Side-chain requirements for a minibinder against outer envelope pore protein 21

A binder at this site on chloroplastic outer envelope pore protein 21, from Pentapetalae, must satisfy two kinds of chemistry. The target's strands present aliphatic and aromatic side chains that offer a surface to be shielded from water, while the adjoining loops carry charged and polar groups that are costly to bury without a partner. The binder considered here is a helical protein of 74 residues. All structures and effects on binding described below are computational judgments, drawn from predictions of the interface rather than from measurement.

The target sequence is: METSLRYGKDSKALRIYAKEKIPIDSNTRLQVHGELDTRVGAPSYVSAMIRHFYPDLSASFGLGVQYDKHEKLRYTVRGKKVFPVTSTGLLSFNIKGRCEVDKEFKQRKSRGAAEFSWSIFNFQKDQDVRFKLGYEVVDKAPYMQIRENNWTVNADANGRWNVRYDL

The starting binder sequence is: SPEFEGLSPEERERTARKYTRNAMSIYFFMIIVYEEYMRNRNSPESVRAVLLLALDLMGKQYVRNVRMAIEAAQ

Predicted structure:
């Protein structure tokens, strides 16, 4: 089980994130994740998704559901395609998209992004670093991510940011 | 340990340092969350319970990282 501590500008509350990945076969997994909000003492959301990976295409597709306190149920679809820039894949260009609809199909929320991703292992000896620079097409916002070992910082041009620490 | 078989001595040392740094980071966060728990001694039980859960999860991960550091160094 993967767990992390998360904090960001929007909520300004420490959240506990947990994810479990359950392999169904070599290219398919059931993924369950959610967050607990420490300020209110309750779950923010819980999500379950089946993801299928297409290794020959460097792509994946996911279909799932999400439940939160304010909306009872949403259906989620997402996809990702990776274009390796270097032969090692340490520098890549990624296209990803996500669409969520409520149970009654009254509201839709879509996200789409393109990003470059740079991974550097053993930087200055003990550091694994990843840098992402991208553009989210729905919000029309450039964004960035910096990861150093267990720390992840995200920020975008709309002044949103968050910090994660993987436990 | 089976997880570290096949690693060079240099790779083992690097791995041990990585787990040690993780353990130290988790310990630091445990102090912060413990202080938050103490500030919330009069808060609703649901808030206190989630903070205790955070401390429990961090404590388990701390122990795991210490154990992995020791095993990598052997």
């Amino acid at each position: 089980m993967e767990t992390s501590l998360r904090y960001g500008k929007d909520s300004k509350a420490l959240r506990i994130y947990a994810k479990e990945k359950i392999p169904i076969d070599s290219n398919t997994r059931l993924q369950v994740h959610g967050e607990l909000d420490t300020r209110v003492g309750a779950p923010s959301y819980v999500s379950a998704m089946i993801r299928h990976f297409y290794p020959d295409l460097s792509a994946s597709f996911g279909l799932g559901v999400q439940y939160d306190k304010h909306e009872k149920l949403r259906y989620t679809v997402r996809g990702k395609k990776v274009f390796p820039v270097t032969s090692t894949g340490l520098l890549s260009f990624n296209i990803k998209g996500r669409c969520e609809v409520d149970k009654e199909f009254k509201q839709r929320k879509s996200r789409g992004a393109a990003e470059f991703s740079w991974s550097i292992f053993n930087f200055q000896k003990d550091q694994d670093v990843r840098f992402k620079l991208g553009y989210e097409v729905v919000d029309k916002a450039p964004y960035m991510q910096i990861r150093e070992n267990n720390w992840t910082v995200n920020a975008d041009a709309n002044g949103r940011w968050n910090v994660r620490y993987d436990l | 340990s089976p997880e570290f078989e096949g690693l060079s001595p240099e790779e083992r040392e690097r791995t041990a340092r990585k787990y040690t740094r993780n353990a130290m980071s988790i310990y630091f966060f445990m102090i912060i969350v413990y202080e938050e728990y103490m500030r919330n001694r009069n808060s609703p039980e649901s808030v206190r319970a989630v903070l205790l859960l955070a401390l429990d999860l961090m404590g388990k991960q701390y122990v795991r990282n210490v154990r992995m550091a020791i095993e990598a160094a052997q």

In the starting model, the binder's first helix forms salt bridges from R17, K18 and R21 to target D126, D128 and E148, respectively, and lays S25, I26 and F29 against target Y165. The second helix runs from the target loop spanning T38 to G41, past target I16, to target L5 and L167. Each round makes one or more substitutions in the baseline, meaning the best design so far, and is judged against it.

Round 1 makes the substitution M58R in the second helix. Next to the baseline, this variant is predicted to bind the target far worse. Binder M58 rests against target L5 and L167, whereas the arginine variant cannot be placed reliably on the target. A likely reason is that these leucines suit a flexible nonpolar chain and offer nothing to compensate a buried charge.

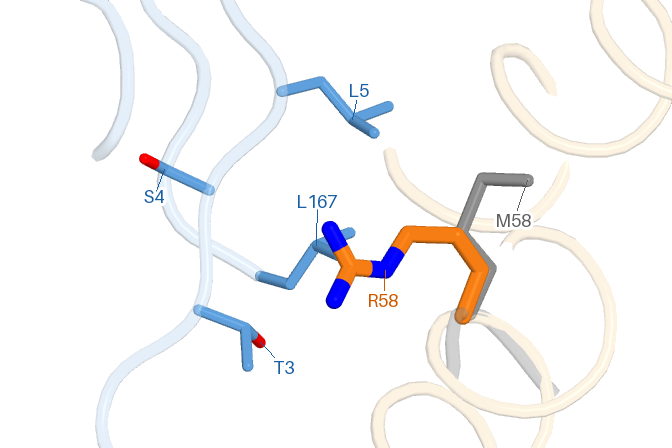
M58R is overlaid on the earlier design's pose near target L5 and L167, with the old side chain in gray, the new one in orange and target residues in blue. Here and below, any dashes link polar atoms that lie close in one sampled model; only those that persist from model to model count as bonds in the text.

Round 2 introduces V50H, also in the second helix. According to the model, it likely diminishes binding by a large margin. The valine fits against target T38 and G41, and with histidine no dependable arrangement emerges. The larger, more polar ring may be hard to accommodate so close to the loop backbone.

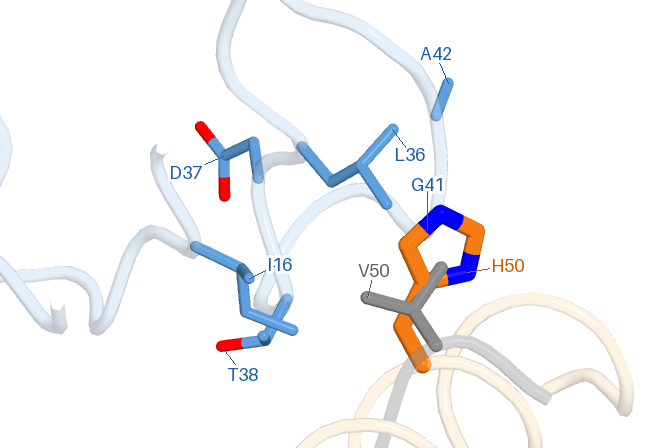
V50H is shown with target I16, L36, T38 and G41.

Round 3 combines R21M, S46Q and L51T, and the resulting binder is expected to hold the target much more loosely. In the baseline, R21 pairs with target E148 and hydrogen bonds to the backbone of target D126, while S46 and L51 meet target G41 and T38, respectively. The variant's position is uncertain. Lost charge at 21, added bulk at 46 and reduced nonpolar surface at 51 could each contribute.

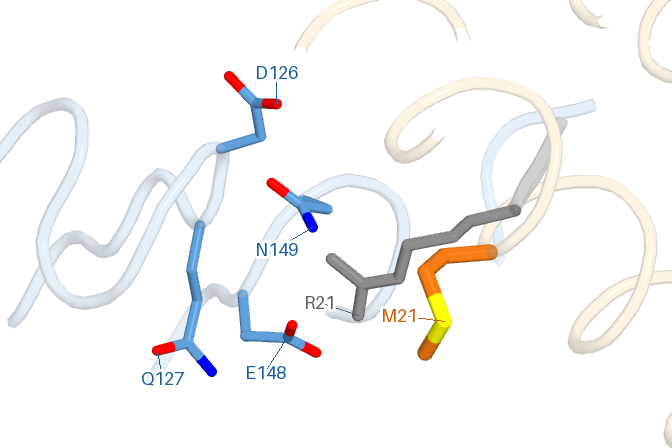
R21M is shown with target D126, Q127, E148 and N149.

Round 4 tests S46Y alone, and predicted affinity is greatly diminished versus the baseline. The small serine of the second helix lies against target G41, but the tyrosine variant has no well-defined placement. Glycine allows a very close approach, which probably leaves little room for an aromatic ring.

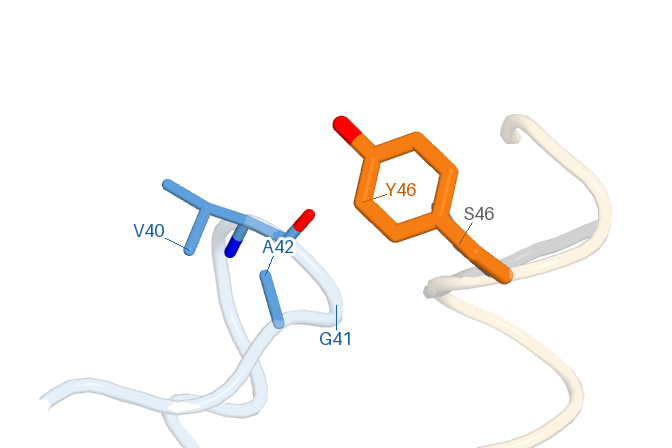
S46Y is overlaid on the earlier design's pose beside target V40, G41 and A42.

Round 5 brings together R21K, F29Q and V50L. Set against the baseline, the computed affinity comes out far behind. Lysine keeps the charge that faces target E148, glutamine puts a polar amide where F29 meets target L5, W151 and Y165, and leucine enlarges the side chain beside target T38 and G41. The latter two changes are plausible liabilities, but the variant yields no trustworthy complex and their effects cannot be separated.

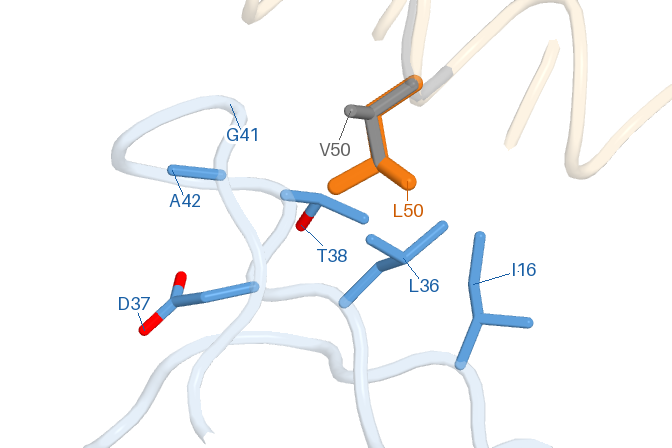
V50L is overlaid on the earlier design's pose near target I16, L36, T38 and G41.

Round 6 makes S46D, and this variant is modelled as binding worse than the baseline. The serine's contact with target G41 again gives way to an uncertain placement. The penalty is milder than with tyrosine, which fits a limit on size, although the cost of drawing a carboxylate out of water may also matter.

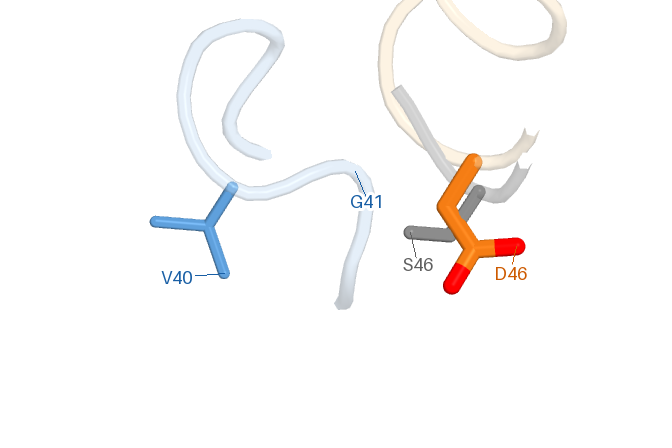
S46D is shown beside target V40 and G41.

Round 7 introduces F29M in the first helix. The model indicates that it likely enhances binding greatly. Methionine keeps the phenylalanine's contacts with target W151 and Y165 but gives up target L5. Elsewhere, binder L53 comes to rest on target I16, and M58 loses touch with target L167. A flexible thioether may adapt to the aromatic pair better than a rigid ring does, letting the helices settle differently. F29M is carried forward.

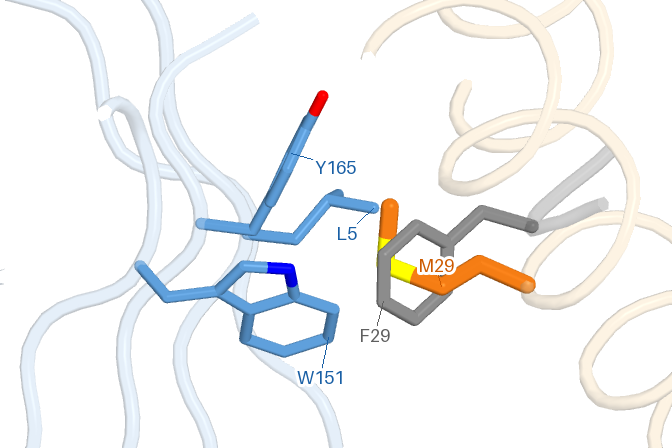
F29M is shown with target L5, W151 and Y165.

Round 8 applies R21A to this new baseline, and the binder is predicted to hold the target far more loosely. Here R21 forms salt bridges with target D126 and E148 and a hydrogen bond to the D126 backbone. Alanine makes no persistent contact, presumably because it has neither the reach nor the charge to engage this acidic patch.

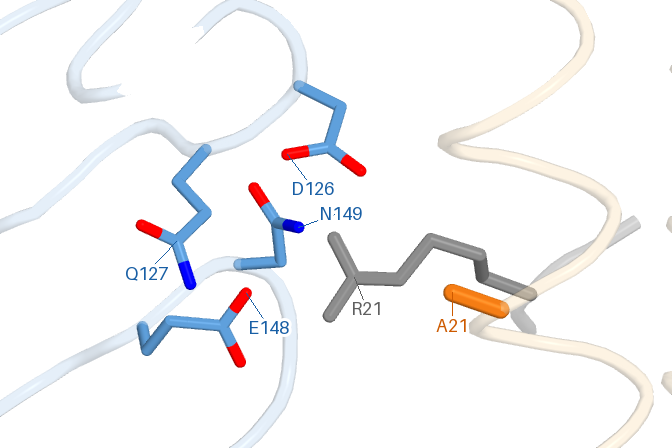
R21A is shown near target D126 and E148.

Round 9 makes L51A in the second helix, leaving computed affinity sharply diminished versus the baseline. The leucine leans on target T38, and the alanine variant cannot be positioned with confidence. A methyl group is probably too short to replace the nonpolar cover that leucine gives the threonine.

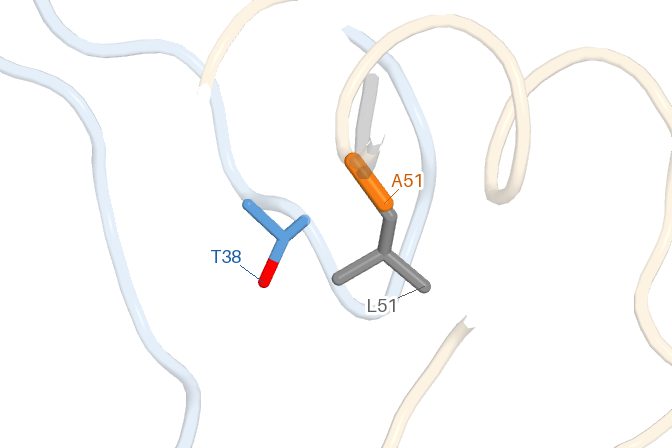
L51A is shown beside target T38.

Round 10 combines V47M, V50L and A54G. The predicted affinity falls far behind that of the baseline. The original residues form a stripe along the second helix, with V47 on target V40, V50 on target T38 and G41, and A54 on target I16. No reliable contacts can be assigned to the variant. Larger side chains may crowd the loop, and glycine both removes a methyl group and tends to destabilize a helix, but no single cause is isolated.

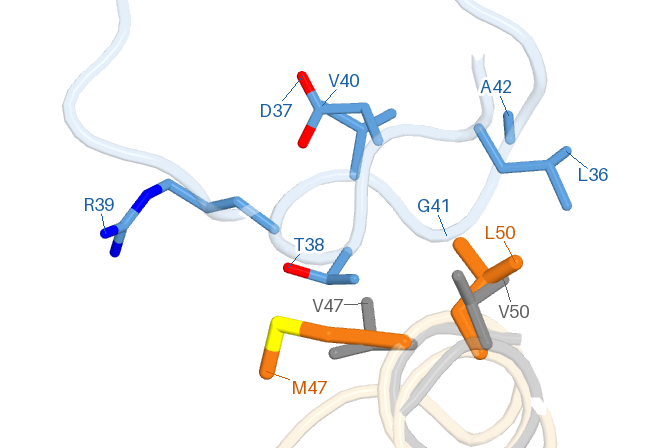
V50L and V47M are overlaid on the earlier design's pose along target L36 to A42.

Round 11 introduces Q61S in the second helix. Compared with the baseline, the variant is expected to bind better. Serine touches target L167, as glutamine does, and binder M58 regains its own contact with that leucine. The shorter side chain may let the target's terminal residue sit closer to the methionine. Q61S joins F29M in the baseline.

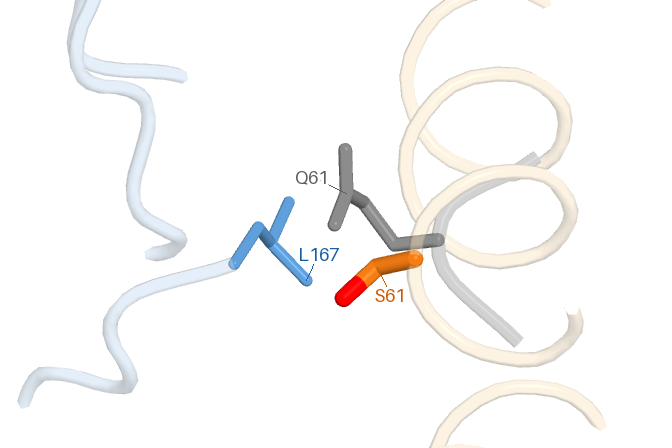
Q61S is shown beside target L167.

Round 12 tests R21K alone, which by the model's account likely has little or no effect on binding. Lysine keeps the salt bridge to target E148 while losing the arginine's interactions with target D126. Taken with the alanine result, this suggests that a long cationic side chain is sufficient in this setting. The baseline keeps R21.

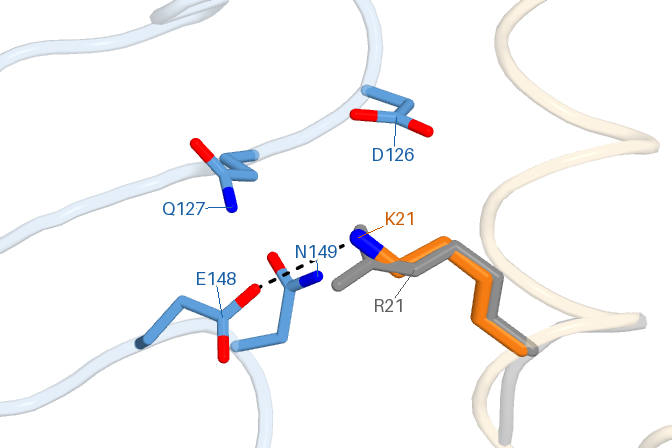
R21K is shown with target D126, E148 and N149.

Round 13 combines T15R, S25D and V50S, and this binder is predicted to hold the target more tightly. Position 15 has no lasting target contact before or after. Where S25 lies against target Y165, D25 rests on target W151 and hydrogen bonds to it, a natural pairing of carboxylate and indole NH. S50 keeps the valine's contact with target T38, exchanges target G41 for L36, and adds a hydrogen bond to the T38 backbone. Small polar groups with nearby partners plausibly explain the gain, although no substitution can be credited alone. All three enter the baseline.

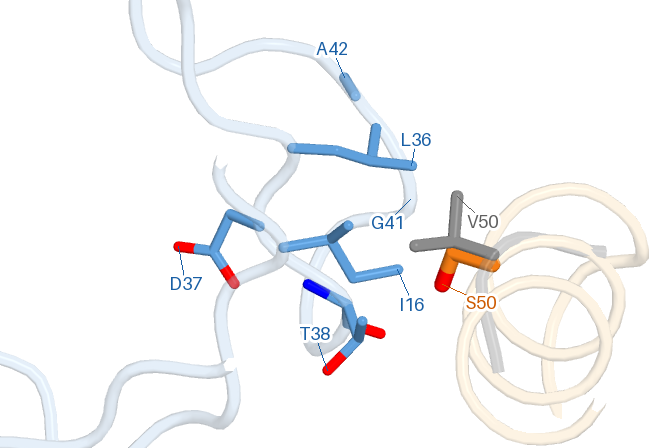
V50S is shown with target L36, D37, T38 and G41.

Round 14 makes N22T, L51S and L57G, and modelled affinity is much diminished versus the baseline. Like the asparagine, T22 only grazes target N150 and Y165. S51 loses the leucine's contact with target T38, and G57 brushes only target L167, where L57 also skims target I16. Elsewhere, binder D25 separates from target W151 and R14 from target D126, while binder K18 gains a salt bridge to target D128 and V47 meets target R39. The loss at 51 echoes L51A, but threonine and glycine may also disturb their helices.

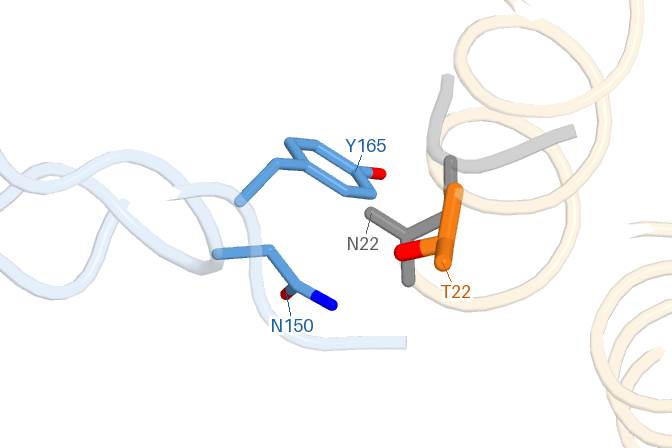
N22T is shown with target N150 and Y165.

Round 15 introduces R21W, and the predicted affinity comes out about even with the baseline. In this baseline R21 has only glancing contact with target D126 and N149, and tryptophan makes no stable contact. The contrast with R21A probably reflects the changed background, since the arginine no longer has salt bridges to lose. The substitution is not retained.

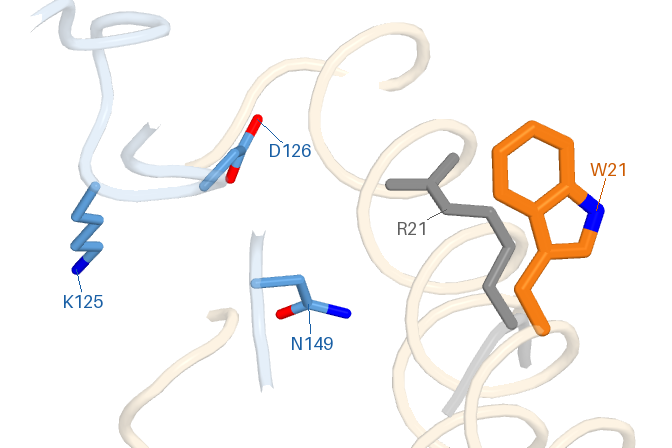
R21W is shown near target K125, D126 and N149.

The best design in the series is that of round 13. It carries T15R, S25D, F29M, V50S and Q61S, has a confidently modelled interface, and is predicted to bind far better than the start.

Its sequence is: SPEFEGLSPEERERRARKYTRNAMDIYFMMIIVYEEYMRNRNSPESVRASLLLALDLMGKSYVRNVRMAIEAAQ

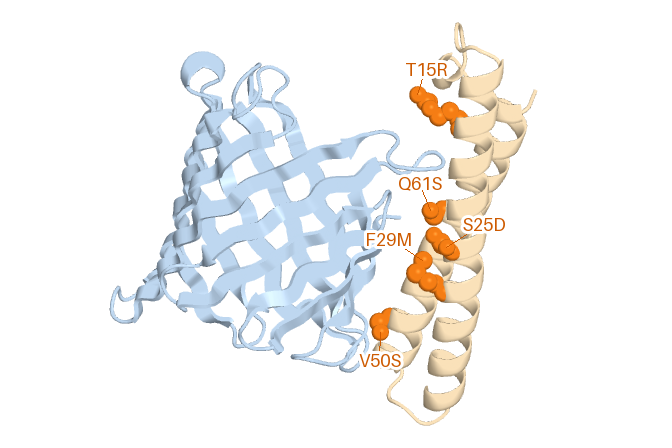
The whole final complex is shown with the target in pale blue, the binder in pale orange and the side chains that differ from the start as orange spheres.

Against the target's strands, the predictions favor mostly nonpolar side chains. Methionine is preferred to phenylalanine at binder position 29, facing target W151 and Y165, and to arginine at 58, facing target L5 and L167. Binder I26 on target Y165, V33 on target L14, and L53 and A54 on target I16 complete this surface, though none is tested alone. At the target's T38 to G41 loop, the favored binder has a small serine at 46, valine at 47 and a full-sized leucine at 51, while serine at 61 suits the far end of the helix.

Polar groups are favored where a partner is within reach, as with binder D25 beside target W151 and S50 beside the target T38 backbone, which are supported only as part of a joint change. Binder R14 and R17 engage target D126, and position 21 appears to need a positive charge only while it reaches the acidic patch. The predictions argue against bulk at 46 or 50, an acid at 46, a positive charge at 58 and any shortening of L51, and, less certainly, against glycine within the second helix.